User: A tryptophan sits on a strand of this binding site, among acidic and hydrophobic neighbours. The target is a DUF3024 domain-containing protein from Pseudomonadota.

Target sequence: MSVIEDFNDSELWIIRTTLKERYRYGQNIEIQLADSELRLNPETPELTWCPTVYWEINPVSFVIFKTAPERYRCQFFYGENELYSTGIEEYDNISECVTTLLQMQADHEGKKNL

Starting minibinder: VIEYRITSVTLYPDGEAVLYVDGVAIRLDPDNAERRFEAIVEALREAAEADPDLEFGVFRPRDPARGRTRAWILRVER

Here is the predicted structure of the unmutated complex.
Amino acid sequence: MSVIEDFNDSELWIIRTTLKERYRYGQNIEIQLADSELRLNPETPELTWCPTVYWEINPVSFVIFKTAPERYRCQFFYGENELYSTGIEEYDNISECVTTLLQMQADHEGKKNL
Amino acid sequence: VIEYRITSVTLYPDGEAVLYVDGVAIRLDPDNAERRFEAIVEALREAAEADPDLEFGVFRPRDPARGRTRAWILRVER
């Protein structure tokens, strides 16, 4: 059985630093660690436990899943029933993952307010 | 950005469980909320295993006193 290793300190530092720089004077954003059971290969029924980072910037929730060494997926959602992805199924760079996730959510929020 | 319509079930830190279907929140029986939550999670998992057009996920916080456990299922549009 292959076990996906947890986010390392460098990955967490990148996530926290990116959040601090983007929301410097707005909020103190605290990440939470979690584990998620996901179907990584749509062709098989097997589920895989993936380390997860979660945070909230009211009213939006964000998740990053670690799906393999240096492989990530991400989502943002409003409440419990509106879920969005960036359109890129998987990232190989945590900085790109978190930056794109935040940018895509910001673009979506801008469209809602026009 | 790709939007998905989802069905979800959430178990909150205070022991309350809520099922969300089509934007409607359905509170589960408080006497058995955790057991019913886990039964629904299993039912969603089984549905996804039987239908390749459905995707399933379960999010479980490492500190359940601080976060909610949530399962979801969605239909992949083709």

How do they meet?

Expert: Binder strands pair with the target's backbone in two places, around target D35 and E37 and around target L83 and S85. All structures and binding effects here are computed, and only experiments could confirm them. Each round is compared with the parent, the best design so far.

User: Binder loop residue R62 forms salt bridges with target D6 and D35 and lies against L33 and A34. What does R62D do?

Expert: It is expected to hurt, so the parent stays. No reliable placement emerges for D62, but an acid would probably be repelled by those aspartates.

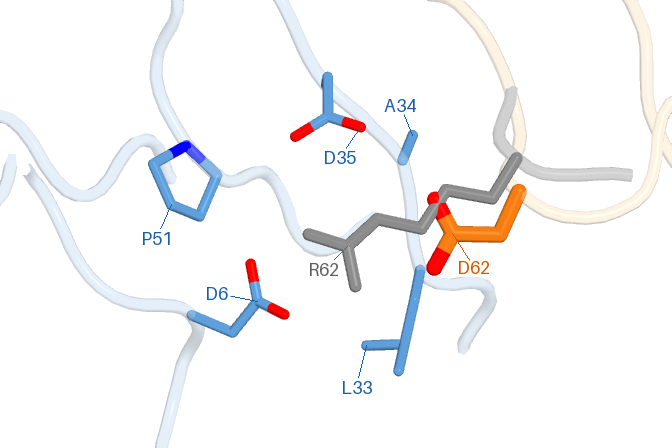
R62D near target D6, L33, A34 and D35, with the old side chain gray, the new one orange and target residues blue. The close-ups each come from a single predicted structure, whose polar contacts are dashed; the description keeps to bonds found in a majority of the models.

User: What about V58L? This strand valine touches target E37 and pairs with its backbone.

Expert: That swap is expected to help and enters the parent. Leucine keeps those contacts and reaches the tryptophan, target W49, while binder I6 gains a backbone bond to target N81. The benefit may come from the overall fit as much as from the added reach.

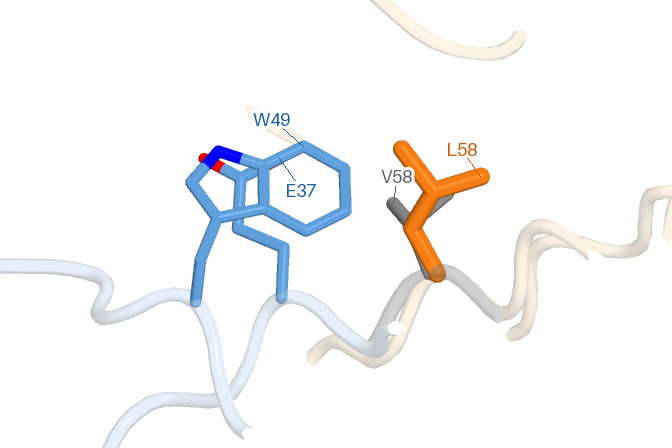
V58L beside target E37 and W49.

User: Binder loop residues R5 and G23 only graze target N81. What of R5S with G23H?

Expert: Little change is expected, and neither is kept. H23 hydrogen-bonds to target N81 and S5 makes no lasting contact. Binder I6 loses its backbone bond to N81, perhaps cancelling the gain.

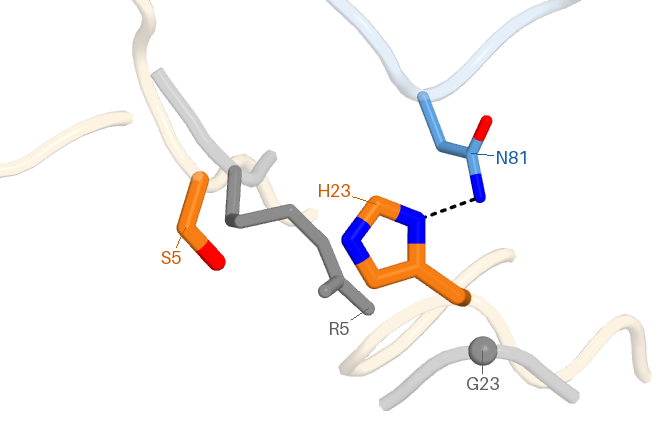
G23H and R5S near target N81.

User: And F56L with R78V? Binder strand residue F56 rests on target E37 and L47, while terminal R78 brushes target P42.

Expert: The pair is expected to hurt badly and is dropped. L56 only skims the target, and V78 has no stable partner. Lost aromatic packing is the likelier cause, though neither swap is isolated.

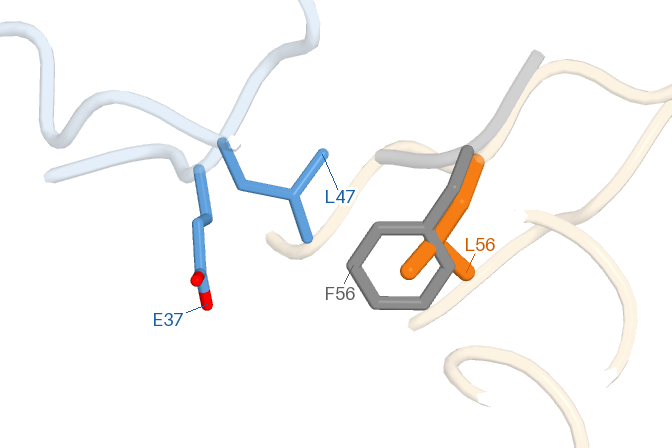
F56L beside target E37 and L47.

User: How about P52E with L58M? The loop proline grazes target R39, and the leucine contacts target E37 and W49.

Expert: Together they are expected to hurt, so the parent stands. E52 still only grazes R39. M58 retains the backbone bond but packs against neither E37 nor W49. Either poorer packing or a loop loosened by losing proline could be responsible.

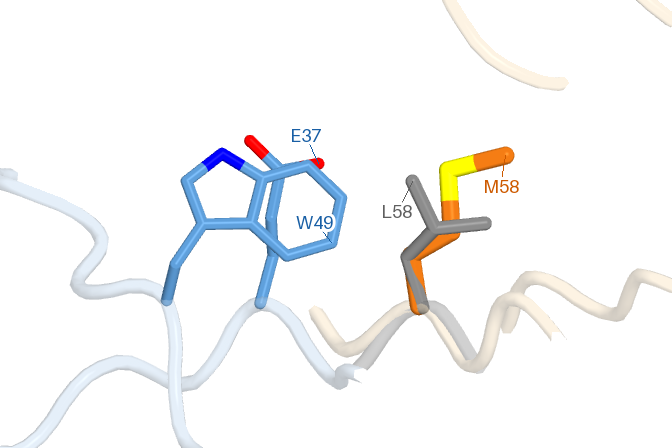
L58M with target E37 and W49.

User: Binder loop residue I6 touches target E80, N81 and L83, and helix residue E49 hardly reaches target P45 and L47. What do I6P and E49L do?

Expert: They are expected to help, and both carry forward. L49 settles against target P45, E46 and L47. P6 still touches target N81 and L83, though without the backbone bond to N81. Leucine plausibly suits that partly hydrophobic loop, and proline may stiffen the binder, but the credit cannot be divided.

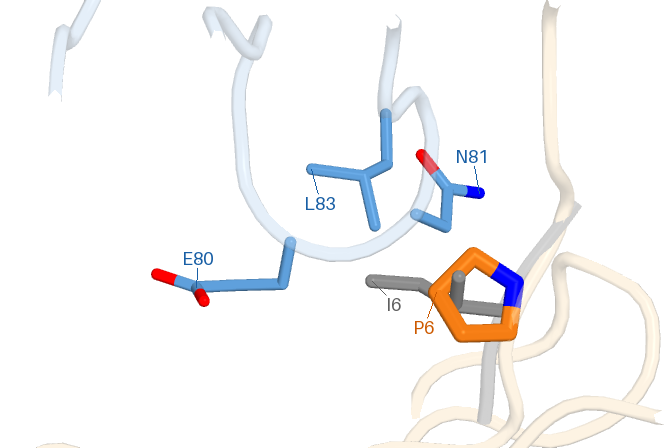
I6P beside target E80, N81 and L83.

User: What about R62V with R68Q? R62 has its aspartate salt bridges, and loop residue R68 bonds to target Y54 and E80.

Expert: This round is expected to hurt and is set aside. V62 preserves a backbone bond to target L33 but loses the salt bridges, and Q68 holds nothing steadily. These acidic patches appear to prefer positive partners.

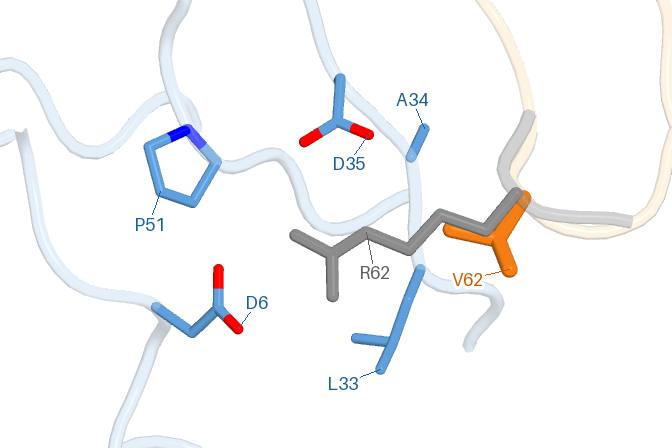
R62V near target D6, L33, A34 and D35.

User: And V21F with L49R? Strand residue V21 has no regular target contact, while L49 covers target P45, E46 and L47.

Expert: The predicted effect is neutral, leaving the parent unchanged. F21 stays off the target, and R49 packs only against P45. Arginine's long stem may partly substitute for leucine.

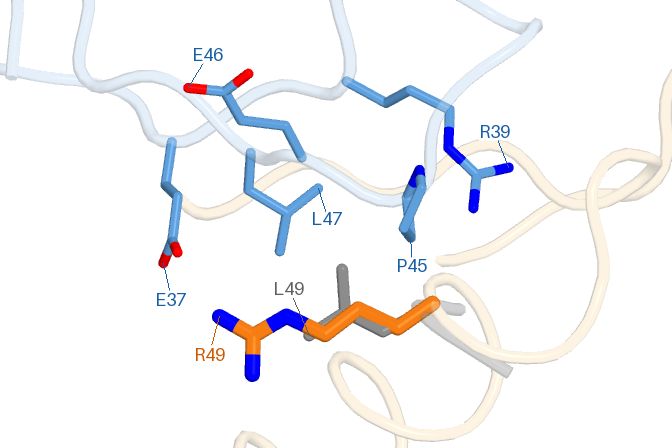
L49R near target P45, E46 and L47.

User: What if F56S accompanies R68Q? F56 touches target E37 and L47 and pairs with the R39 backbone, while R68 holds target Y54 and E80.

Expert: These swaps are expected to hurt, and neither stays. S56 makes only glancing contact, Q68 disengages, and binder L54 loses its bond to target R39. Serine is probably too small to replace the ring, although R68Q may contribute.

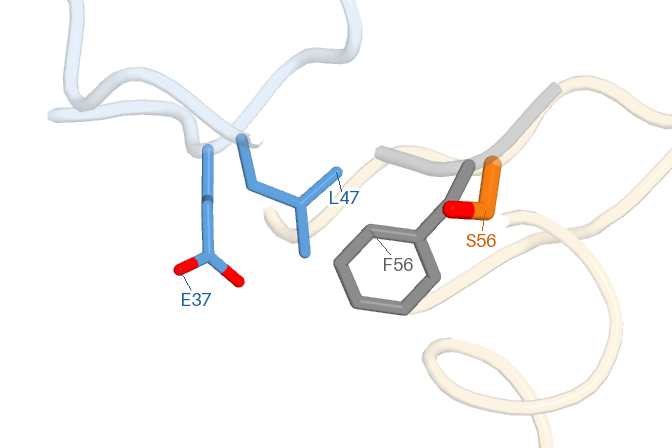
F56S beside target E37 and L47.

User: On the same binder strand, F59 lies over target A34, T52, Y54 and V63, and R60 touches target W49 and pairs with D35. What of F59M with R60L?

Expert: No real difference is expected, so the parent remains. M59 keeps A34 and Y54, and L60 keeps both W49 and the backbone bond. Hydrophobic replacements seem adequate while the strands stay paired.

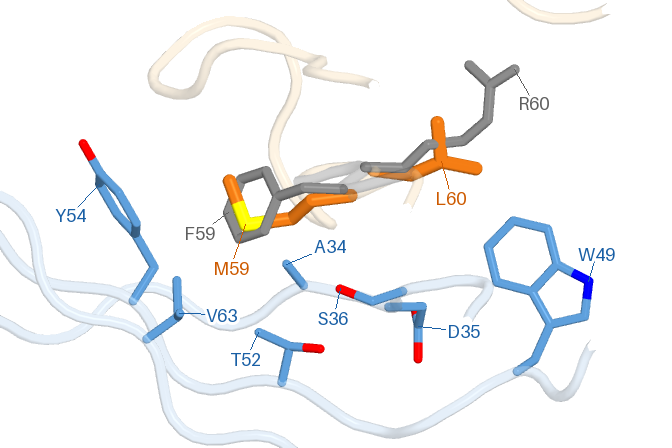
F59M and R60L with target A34, D35, W49, T52, Y54 and V63.

User: How do V1R and S8F fare? Terminal V1 touches target F76, Y84 and M104, and strand residue S8 bonds to the target E80 backbone.

Expert: They are expected to neither help nor hurt, and are not retained. R1 touches target Y84, M104 and H108 but approaches positive K111. F8 lies against target E80 and N81. New packing may offset the repulsion and the lost hydrogen bond.

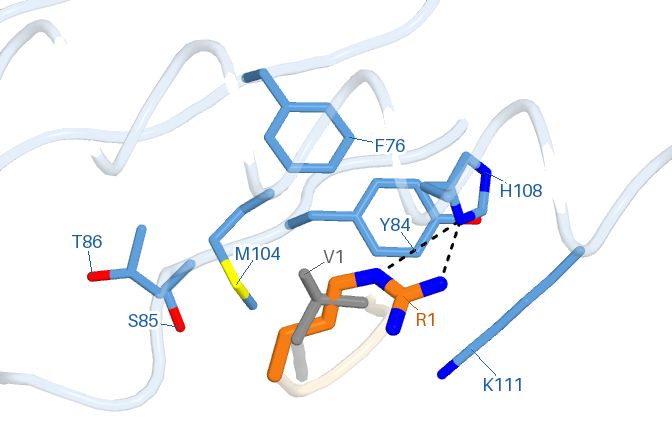
V1R near target F76, Y84, M104, H108 and K111.

User: And I2H with Y4T? These strand residues pair with target S85 and L83, and rest on G87 and L83, respectively.

Expert: Predicted binding is about level, so the parent holds. H2 only brushes the target, while T4 retains its backbone bond without the packing. The contacts do not clearly explain this tolerance.

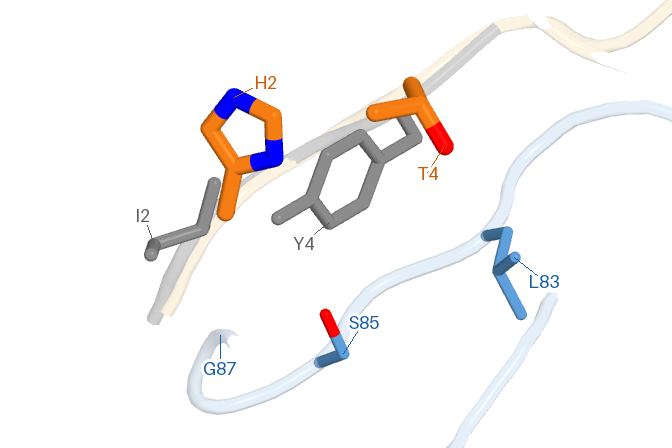
Y4T and I2H beside target L83, S85 and G87.

User: What about Y12E with R60H? Strand residue Y12 skims target E80, and R60 meets target D35 and W49.

Expert: Little effect is expected, and neither is adopted. E12 has no steady contact, and binder S8 and T10 lose their bonds to target E80. H60 keeps the backbone bond and W49 packing, suggesting that this position does not need arginine.

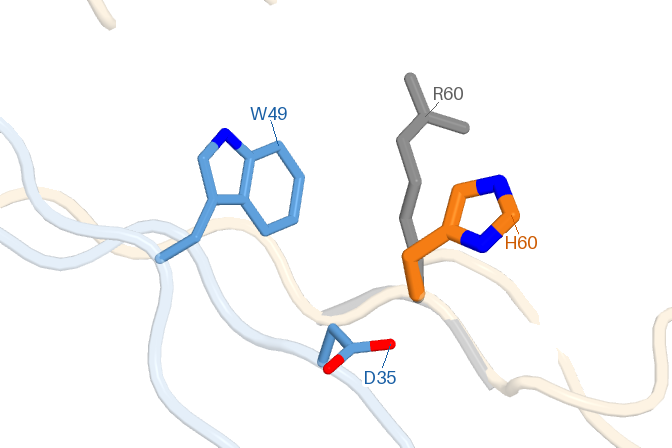
R60H with target D35 and W49.

User: Binder strand residue E3 touches target Y84 close to acidic E82, and strand residue G57 scarcely meets target E37 and L38. What do E3F and G57V do?

Expert: The combination is expected to help and becomes the parent. F3 packs against target E82 and Y84, and V57 reaches target F65. Relief of charge repulsion, extra hydrophobic contact and valine's preference for strands could all contribute.

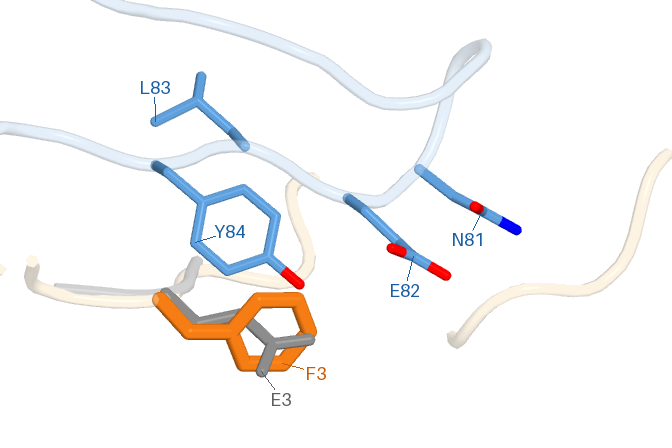
E3F beside target E82 and Y84.

User: And V1S with L74H? V1 contacts target F76, Y84 and M104, and strand residue L74 touches target L83.

Expert: This pair is expected to help, so both join the parent. S1 keeps F76 and Y84, and H74 keeps L83. Elsewhere, binder Y20 and R60 pick up target N81 and W49, respectively. The swapped residues' own contacts offer no clear explanation.

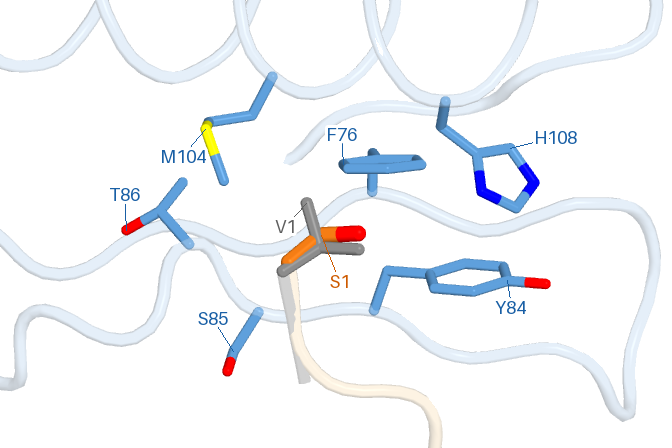
V1S near target F76, Y84 and M104.

User: What of I2S with L58A? I2 rests on target G87, and L58 on target W49.

Expert: The expected result is a tie, and the parent is kept. Both lose that packing but preserve their backbone bonds to target S85 and E37. Reaching W49 from position 58 thus seems dispensable in this parent.

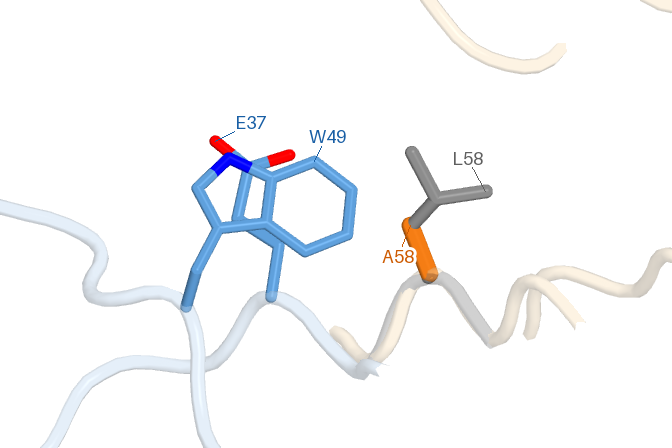
L58A beside target E37 and W49.

User: How about T10N with L58N? Strand residue T10 bonds to target E80, while L58 pairs with target E37 and touches W49.

Expert: No appreciable shift is expected, so neither carries forward. N10 still bonds to E80. N58 keeps the pairing and adds a hydrogen bond and packing with E37, possibly making up for W49.

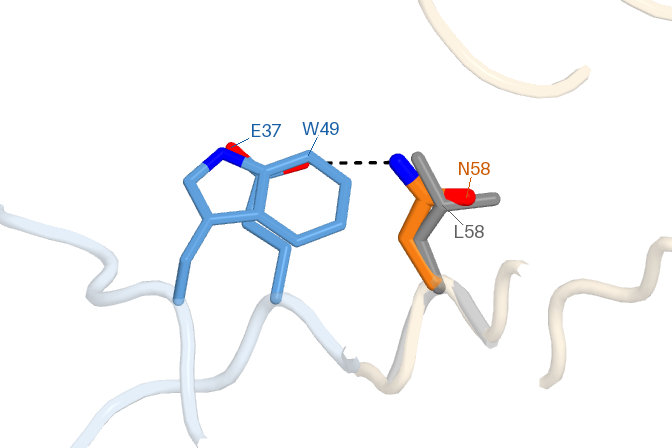
L58N with target E37 and W49.

User: And L58P alone, starting from those same E37 and W49 contacts?

Expert: It is expected to hurt severely, so leucine stays. P58 still shows backbone bonds with target S36 and E37, but leaves W49. Alanine and asparagine also leave W49, so the likelier problem is that proline, with its constrained ring and no amide hydrogen, strains the paired strand.

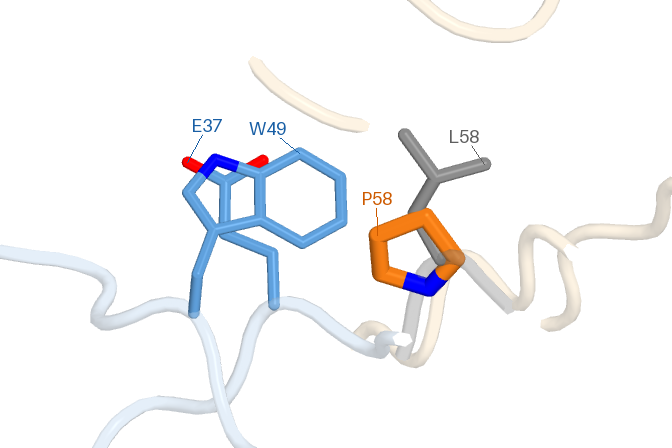
L58P beside target E37 and W49.

User: Which design ranks highest overall?

Expert: The one carrying V1S, E3F, I6P, E49L, G57V, V58L and L74H. It is predicted to bind far better than the start, with a confidently modelled interface.

Its sequence: SIFYRPTSVTLYPDGEAVLYVDGVAIRLDPDNAERRFEAIVEALREAALADPDLEFVLFRPRDPARGRTRAWIHRVER

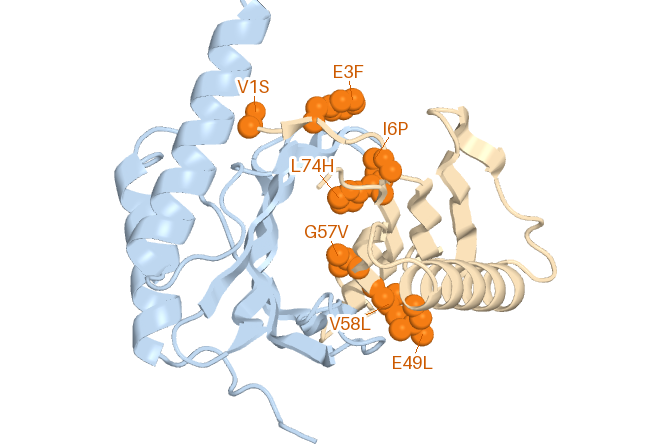
The whole final complex, with the target pale blue, the binder pale orange and side chains that differ from the start as orange spheres.

User: What does this target want from a binder?

Expert: The predictions favor backbone pairing at both strand edges: binder positions 2 and 4 with target S85 and L83, and positions 58, 60 and 62 with target E37, D35 and L33. Side chains at 2, 4, 59 and 60 tolerate some change. Leucine suits 58, though alanine and asparagine fare similarly in paired swaps.

They also favor arginine at 62, facing target D6 and D35. Evidence from combined swaps points to phenylalanine at 56 against target L47 and arginine at 68 near target E80. It likewise supports hydrophobic side chains at 3, 49 and 57, against target Y84, L47 and F65, although 49 also accepts arginine. Binder S1, P6 and H74 belong to favorable pairs, with their separate roles unresolved.

The predictions argue against an acid at 62, a smaller side chain at 56 and proline within the paired strand at 58.